# A nanobody at the helix and strand of an OmpR/PhoB-type domain

A methionine lay on a helix of the target, offering its flexible, nonpolar side chain between a histidine and a lysine, close to a strand bearing charged residues. This site belonged to an OmpR/PhoB-type domain-containing protein from the Microgenomates group, and the binder was a nanobody (VHH) of 115 residues.

Target sequence: MIVERGGKQISLTKTEFDLLHFLMKNSGRVMTRETILNKIWLYSPDIESRVVDVYVGYLRKKIDKGRNNKLIQSIRGFGYTIREEKRAAVAAK

Starting nanobody: QVQLQESGGGLVQAGGSLRLSCAASGSIPSGNYMTWYRQAPGKQREWVATMFRGGIIMYASSVEGRFTLSRDNAKNTVYLQMNSLKPEDTAVYYCNLMNRLQDYWGQGTQVTVSS

The predicted pose of the binder on its target:
Amino acid sequence: MIVERGGKQISLTKTEFDLLHFLMKNSGRVMTRETILNKIWLYSPDIESRVVDVYVGYLRKKIDKGRNNKLIQSIRGFGYTIREEKRAAVAAK
Amino acid sequence: QVQLQESGGGLVQAGGSLRLSCAASGSIPSGNYMTWYRQAPGKQREWVATMFRGGIIMYASSVEGRFTLSRDNAKNTVYLQMNSLKPEDTAVYYCNLMNRLQDYWGQGTQVTVSS
């Protein structure tokens, strides 16, 4: 599955694509690991929430690597969010 | 209130191209994203492509490589460039603007691809 960022095409697996889509739809909201796990892995009690961290890592390497303005932000002890770049873009001169 | 106006639909032969536009006006909420959907007669509405913030664009596999989203921020307009059109692309194309709390829909524009 293909995502564009800055005119570049990025190939994602279906799970990576669904995870990114969920995070982007909720831009600016902190999604807990539990919420992400339930949404993407359909609330499977046999799957540890650590799998969320692994897949976010895959996404970061694919979409944020080499960029100064990272989209995926960690909220320590809680979860992940998509950073809104509005403030950073306005502050840049 | 946001109003969305689609345009650019029409009749085209298979293999041809069309460019759809979705112009947004009114009180456009921050943190929004804009999506194209399509609906063929007798079928469920199908997601086509979304322009997210941060320059992220995501496409349905059925249109990948043939359709391209772009945006003109000065005009608050999103464009869907449709190339290599197939009869299966025949549908009413709807523009959607959404944030966390609300969504807005245009009235749709008809695309008809003849074989």
């Amino acid at each position: 599955m293909i995502v564009e960022r800055g005119g570049k095409q990025i190939s994602l697996t279906k799970t990576e694509f669904d995870l990114l889509h969920f995070l982007m739809k909720n831009s600016g909201r902190v999604m807990t690991r539990e919420t992400i796990l339930n949404k993407i892995w359909l609330y499977s009690p046999d799957i540890e929430s650590r799998v969320v961290d692994v897949y976010v890592g895959y996404l970061r390497k694919k979409i944020d690597k080499g960029r100064n303005n990272k989209l995926i932000q960690s909220i320590r002890g809680f979860g992940y969010t998509i950073r809104e770049e509005k403030r950073a873009a306005v502050a840049a001169k | 209130q946001v109003q969305l106006q689609e345009s650019g639909g029409g009749l085209v032969q298979a293999g041809g191209s069309l460019r759809l536009s979705c112009a947004a006006s009114g009180s456009i909420p921050s943190g929004n994203y804009m999506t194209w959907y399509r609906q063929a007669p007798g079928k469920q509405r199908e997601w086509v492509a979304t322009m997210f913030r941060g320059g992220i664009i995501m496409y349905a596999s059925s249109v990948e490589g043939r359709f391209t989203l772009s945006r003109d921020n000065a005009k608050n307009t999103v464009y869907l460039q449709m190339n290599s059109l197939k009869p299966e692309d025949t549908a009413v194309y709807y523009c959607n603007l959404m944030n966390r709390l609300q969504d807005y829909w245009g009235q749709g524009t008809q695309v008809t691809v003849s074989s």

Residues are numbered sequentially along each chain, without an antibody numbering scheme. All structures and binding effects described here were computed, and only experiments could confirm them.

In the starting model, the nanobody's second complementarity-determining region (CDR2) made most of the contacts. Its Phe52 and Ile56 met the target's methionine, Met24, while its Met58 lay against target Val3, Phe17, Leu20 and His21. Its Ile57 and Tyr59 both hydrogen-bonded to target Glu4. Each mutant was made from, and compared with, the current lead, meaning the best design up to that point.

## 1. Positions 55 and 100

With phenylalanine in place of Gly55 and tyrosine in place of Arg100, predicted binding was essentially unchanged. Phe55 formed a backbone hydrogen bond with target Gly6, and Tyr100 in CDR3 rested against target Arg29, where the original residues had made only glancing contact. These additions brought no clear benefit, and the starting design remained the lead.

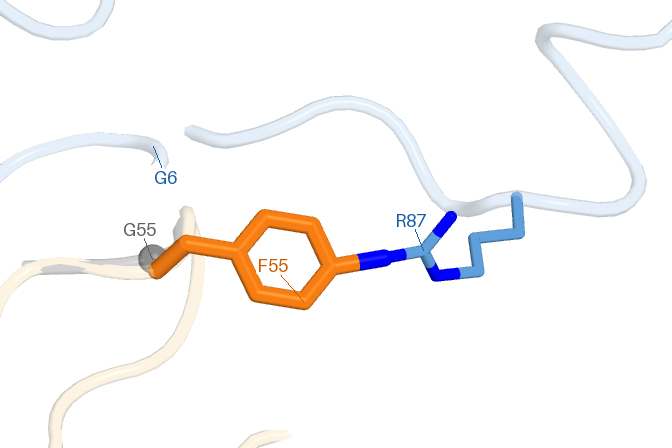
Phenylalanine in place of Gly55 near target Gly6 and Arg87, with the old residue gray, the new one orange and the target's residues blue. Here and below, any dashes link polar atoms that lie close in one sampled model; a bond that most other predictions lack is treated as absent in the text.

## 2. Positions 33 and 52

Aspartate in place of Tyr33, together with leucine in place of Phe52, was predicted to destabilize the complex greatly. Both rings had touched target Lys25, and Phe52 also covered target His21 and Met24. The mutant could not be placed reliably, so lost aromatic packing on the helix was only a plausible explanation.

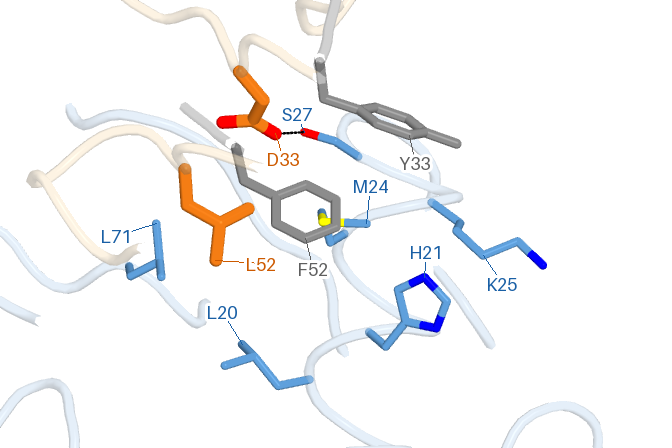
Leucine in place of Phe52 and aspartate in place of Tyr33, with target His21, Met24 and Lys25.

## 3. Positions 55 and 100

Glutamine in place of Gly55 and tryptophan in place of Arg100 sharply reduced predicted binding. No dependable binding geometry emerged. Both positions had accepted large residues in mutant 1, and their sparse original contacts did not explain the difference.

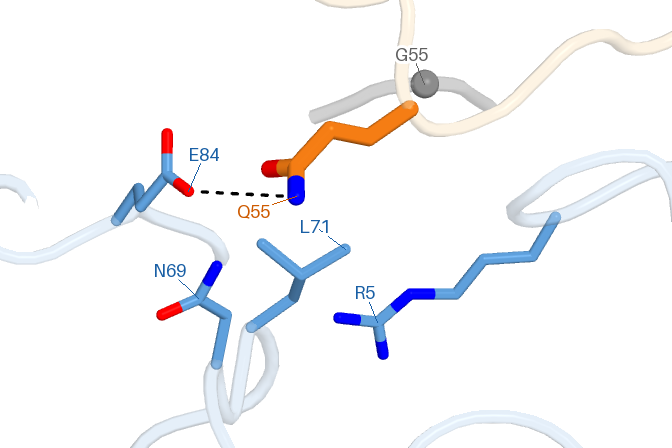
Glutamine in place of Gly55, shown with target Arg5, Asn69, Leu71 and Glu84.

## 4. Position 57

Alanine in place of Ile57 was predicted to stabilize the complex, and this mutant became the current lead. Alanine gave up the packing against target Glu4 but kept the backbone hydrogen bond, which needs no side chain. Elsewhere, binder Arg53 gained a salt bridge to target Glu85, suggesting that the smaller residue let CDR2 settle differently.

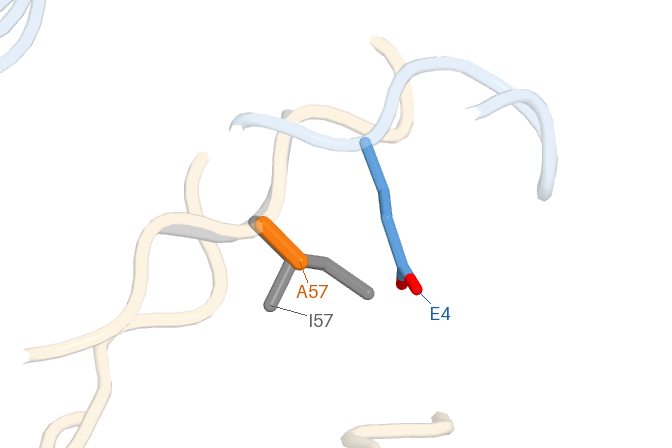
Alanine in place of Ile57 beside target Glu4.

## 5. Positions 54 and 59

With serine in place of Gly54 and aspartate in place of Tyr59, predicted binding was reduced. Ser54 gained hydrogen bonds to target Glu84, but Asp59 lost the tyrosine's hydrogen bond and packing with target Glu4. The backbone bond from binder Gly55 to target Gly6 also disappeared. A looser hold on the strand, perhaps aggravated by repulsion between carboxylates, may have outweighed the gains.

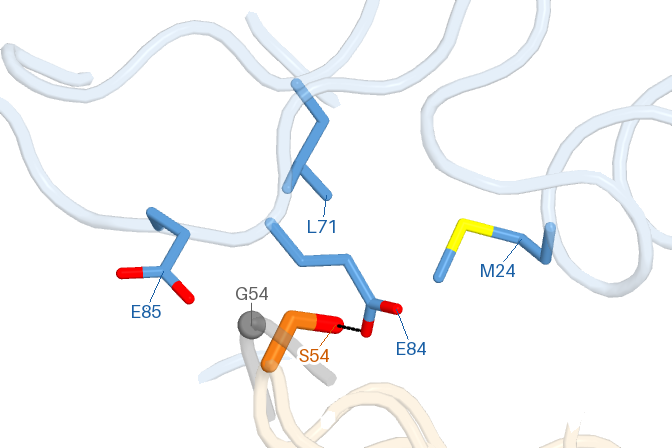
Serine in place of Gly54, with target Met24, Leu71, Glu84 and Glu85.

## 6. Positions 53, 55 and 58

The mutant with lysine in place of Arg53, tryptophan in place of Gly55 and threonine in place of Met58 showed greatly reduced predicted binding. Arg53 had paired with target Glu85, and Met58 had covered the nonpolar patch around target Phe17. Either contact could have suffered, but without a trustworthy model the cause stayed open.

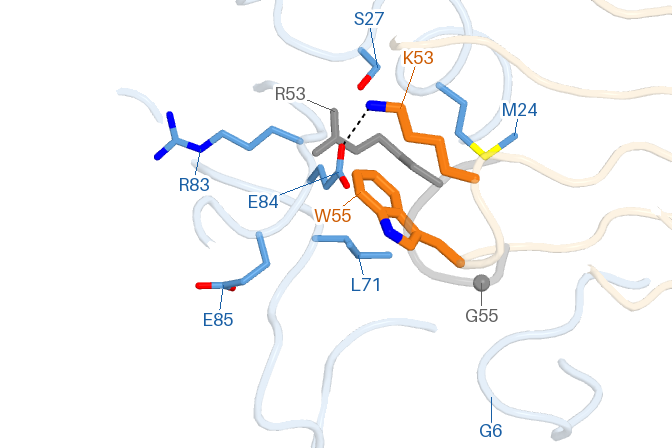
Tryptophan in place of Gly55 and lysine in place of Arg53, with target Gly6, Arg83, Glu84 and Glu85.

## 7. Position 56

Valine in place of Ile56 was predicted to destabilize the complex. Shorter by one carbon, valine still reached target Met24 but no longer lay against target Arg5 or Leu71. The salt bridge from binder Arg53 to target Glu85 was lost too. In this lead, the extra reach of isoleucine appeared to matter, and it was retained.

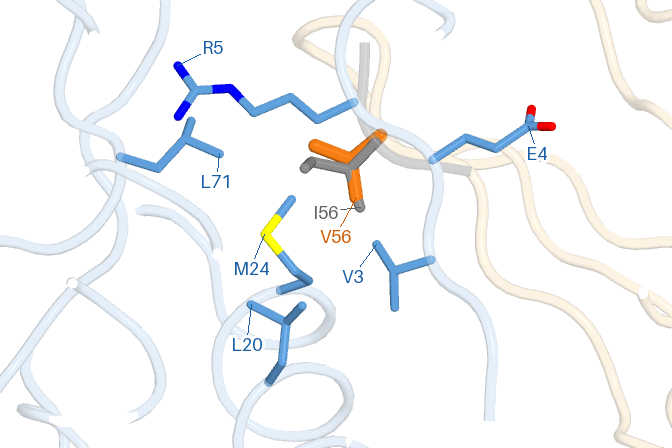
Valine in place of Ile56 among target Arg5, Met24 and Leu71.

## 8. Positions 52 and 58

Methionine in place of Phe52, combined with isoleucine in place of Met58, reduced predicted binding severely. The original pair had flanked target His21 and covered neighbouring turns of the helix. Both replacements were nonpolar, which suggested that shape mattered as well as hydrophobicity, although the mutant's placement was too uncertain to show this.

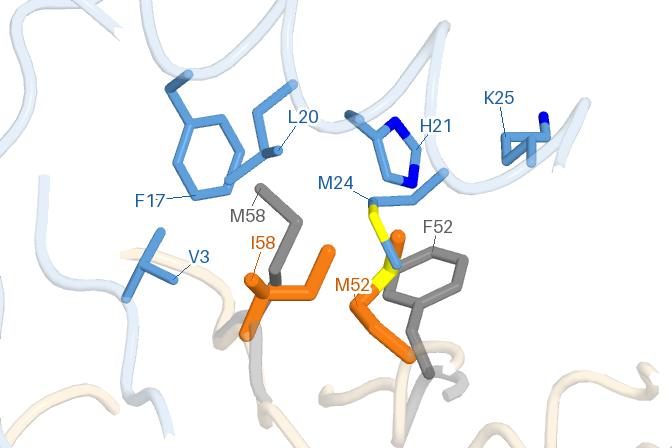
Isoleucine in place of Met58 and methionine in place of Phe52, laid onto the lead's pose near target Phe17, His21 and Met24.

## 9. Positions 52, 55 and 59

Tyrosine in place of Phe52, histidine in place of Gly55 and leucine in place of Tyr59 were predicted to destabilize the complex strongly. No convincing arrangement was found. The changes added a hydroxyl to the ring that had faced the target helix and removed a side chain able to hydrogen-bond to target Glu4, but their effects could not be separated.

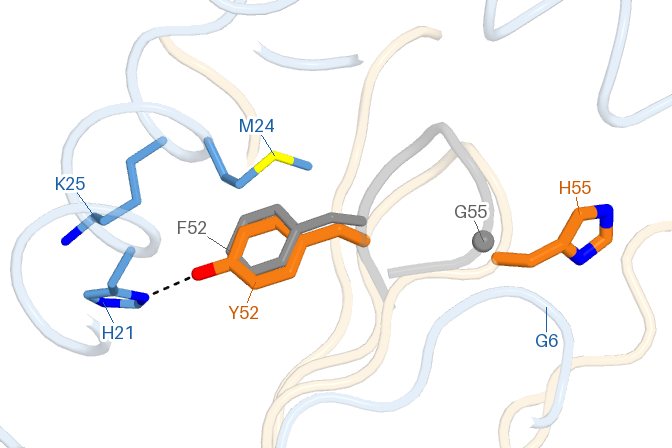
Tyrosine in place of Phe52 and histidine in place of Gly55, with target Gly6, His21, Met24 and Lys25.

## 10. Positions 53 and 59

With isoleucine in place of Arg53 and lysine in place of Tyr59, predicted binding was improved, and both changes joined Ala57 in the current lead. Ile53 surrendered the salt bridge to target Glu85 and nestled against target Ser27, Ile82, Arg83 and Glu84. Lys59 replaced the tyrosine's hydrogen bond to target Glu4 with a salt bridge, and added packing and a backbone hydrogen bond with target Ile2.

Binder Gly31 and Gly54 gained hydrogen bonds to target Ser27 and Arg5, respectively. In the binder's framework, Trp47 shifted from target Phe17 to Met1, and Glu64 lost a hydrogen bond to target Ile2. Longer backbone pairing along the strand probably helped, though neither change was tested alone.

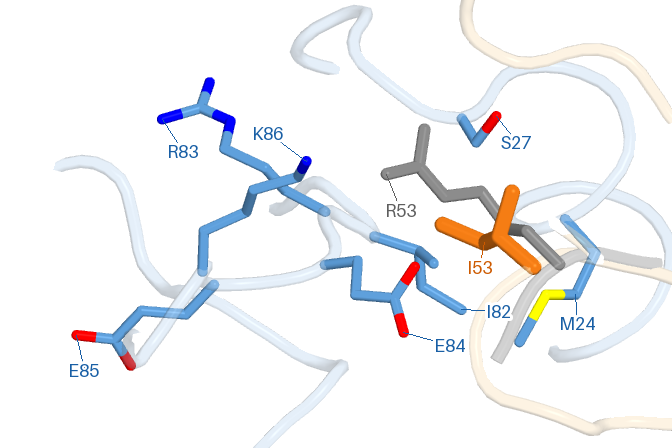
Isoleucine in place of Arg53 beside target Ser27, Ile82, Arg83, Glu84 and Glu85.

## 11. Positions 52, 53 and 57

Tryptophan in place of Phe52, leucine in place of Ile53 and histidine in place of Ala57 caused a large reduction in predicted binding. The nanobody's position became uncertain. Larger rings may have crowded the target helix at position 52 or the backbone pairing with target Glu4 at position 57.

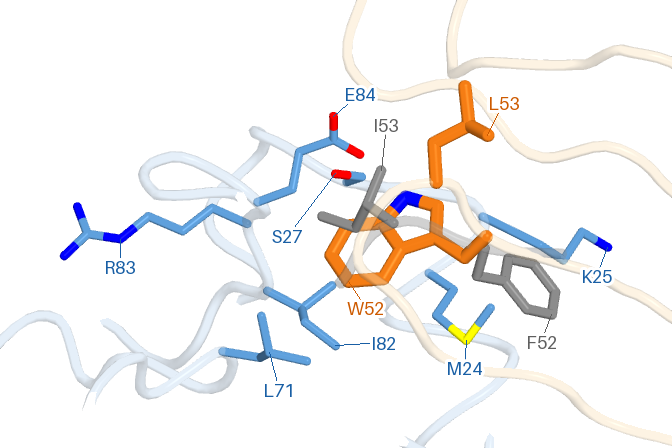
Tryptophan in place of Phe52 and leucine in place of Ile53, with target Met24, Lys25, Ser27 and Ile82.

## 12. Positions 55, 56 and 59

Aspartate in place of Gly55, valine in place of Ile56 and tyrosine in place of Lys59 left predicted binding about unchanged, so none was carried forward. Asp55 preserved the backbone bond to target Gly6. Val56 lost target Leu71 but, unlike in mutant 7, held target Arg5 as well as Met24. Tyr59 hydrogen-bonded to target Glu4, giving up the salt bridge and the links to target Ile2. The contacts did not explain why these losses cost so little.

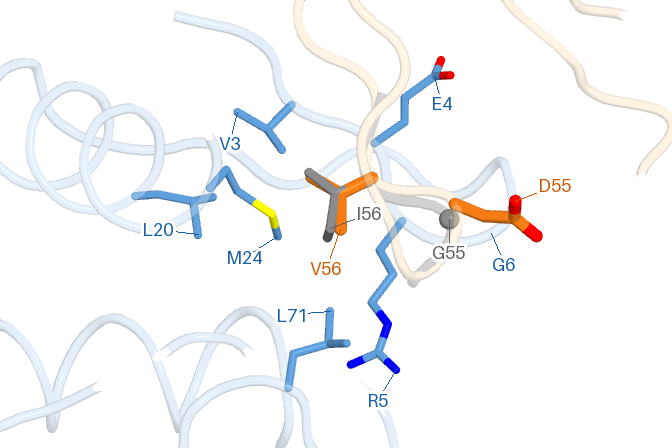
Valine in place of Ile56 and aspartate in place of Gly55, near target Arg5, Gly6, Met24 and Leu71.

## 13. Positions 54 and 57

Glutamine in place of both Gly54 and Ala57 was predicted to destabilize the complex greatly. Gln54 touched target Met24 and Leu71 and hydrogen-bonded to target Ser27 and Arg83, while Gln57 added a bond to target Glu4. However, the backbone bonds from binder positions 54 and 31 to target Arg5 and Ser27 vanished. The longer side chains may have won their contacts by displacing a better-fitting backbone.

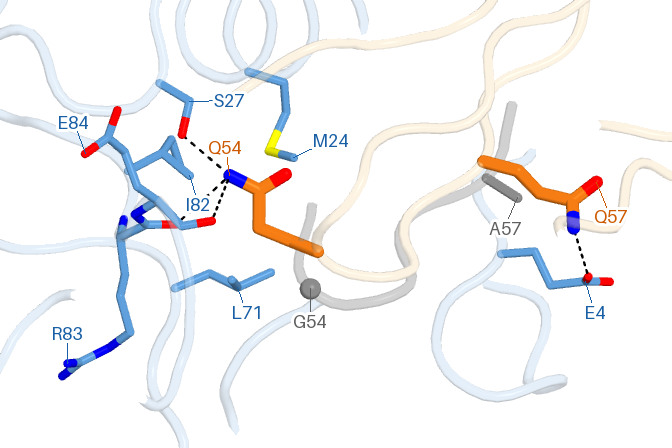
Glutamine in place of Gly54 and Ala57, with target Glu4, Met24, Ser27, Leu71 and Arg83.

## 14. Positions 52, 53 and 54

With leucine in place of Phe52, threonine in place of Ile53 and lysine in place of Gly54, predicted binding was steeply reduced. This stretch had engaged the target's helix, its Ile82 region and its Arg5. Smaller packing groups or the loss of glycine's flexibility could have been responsible, but the modelled complex was too unreliable to tell.

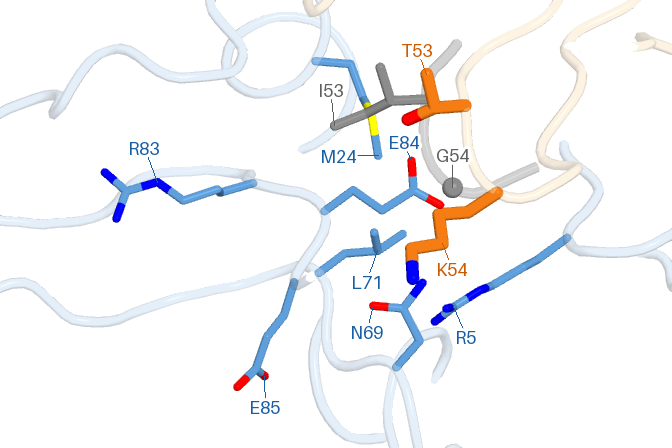
Threonine in place of Ile53 and lysine in place of Gly54, laid onto the lead's pose near target Arg5, Met24 and Glu84.

## 15. Positions 55, 56 and 58

Aspartate in place of Gly55, with valine in place of both Ile56 and Met58, was predicted to stabilize the complex, and all three changes entered the current lead. Asp55 and Val56 made the same contacts as in mutant 12. Val58 kept target Phe17 and reached target Met1, leaving target Val3, Leu20 and His21. Binder Ile53 exchanged target Ser27 for Met24, and binder Phe52 drew away from target Lys25.

The two smaller side chains may have let CDR2 seat itself more favorably. Mutant 12 differed at both positions 58 and 59, so Val58 alone could not be credited.

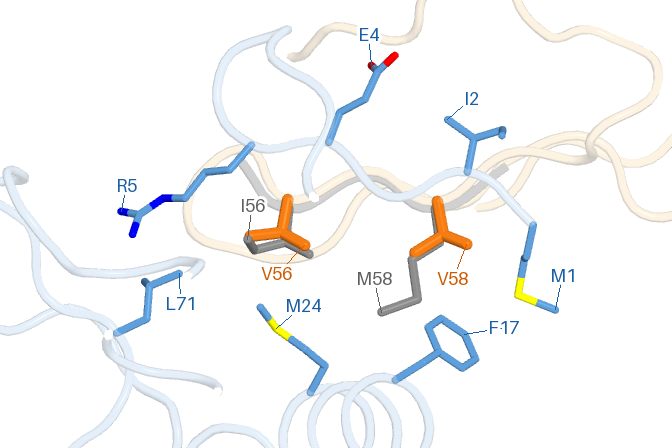
Valine in place of Ile56 and Met58, with target Met1, Arg5, Phe17 and Met24.

## 16. Position 31

Serine in place of Gly31 left predicted binding effectively unchanged, and the lead kept its glycine. This CDR1 position had bonded to target Ser27 through its own backbone, whereas serine bonded to that residue's backbone. Binder Phe52 regained target Lys25 as binder Ile53 lost target Met24, apparently an even trade.

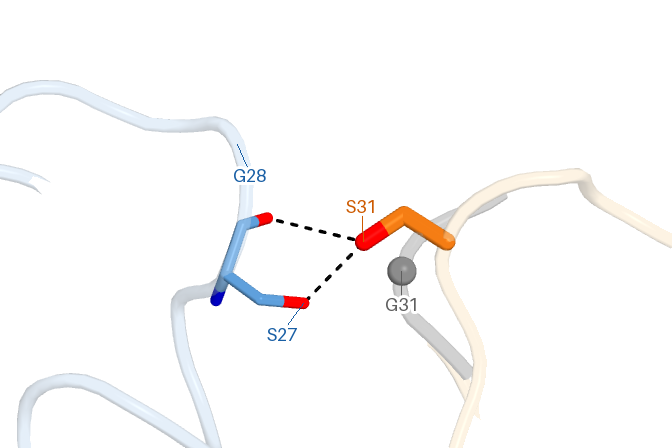
Serine in place of Gly31 beside target Ser27 and Gly28.

## 17. Position 98

Lysine in place of Met98 was predicted neither to stabilize nor to destabilize the complex appreciably, and was not adopted. Neither side chain at this CDR3 position made lasting contact with the target, which probably explained the indifference. Binder Val58 picked up target Val3 without evident benefit.

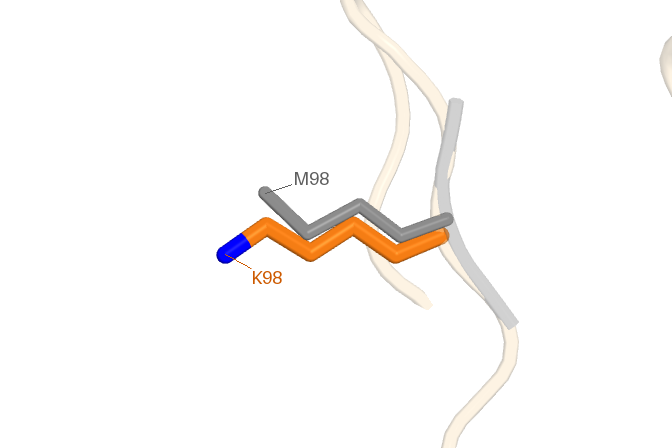
Lysine in place of Met98, with no target residue near enough to be drawn.

## The final design and the site's preferences

Mutant 15 was the best design overall. It differed from the start by Ile53, Asp55, Val56, Ala57, Val58 and Lys59, its predicted binding was greatly improved, and its interface was modelled with confidence.

Final nanobody: QVQLQESGGGLVQAGGSLRLSCAASGSIPSGNYMTWYRQAPGKQREWVATMFIGDVAVKASSVEGRFTLSRDNAKNTVYLQMNSLKPEDTAVYYCNLMNRLQDYWGQGTQVTVSS

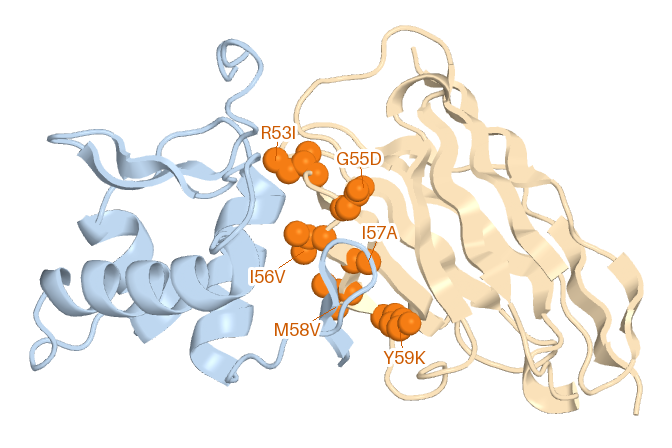
The whole final complex, with the target pale blue, the binder pale orange and the side chains that differ from the start as orange spheres.

The predictions favored a CDR2 whose backbone at positions 55, 57 and 59 paired with target Gly6, Glu4 and Ile2. A small side chain suited position 57, where alanine gave the only improvement traced to a single change. Lysine at 59 complemented target Glu4, although tyrosine was also tolerated.

Beside that pairing, they favored nonpolar binder residues around target Met24 and Phe17: phenylalanine at 52, isoleucine at 53 and compact aliphatic groups at 56 and 58. Context mattered, since valine at 56 reduced predicted binding alone yet belonged to the best combination.

The predictions argued against replacing binder Phe52 or Gly54, enlarging Ala57, or putting an acid at 59, though each of these was tried only alongside other changes. Overall, they favored preserving the fit of the backbone over simply adding side-chain contacts.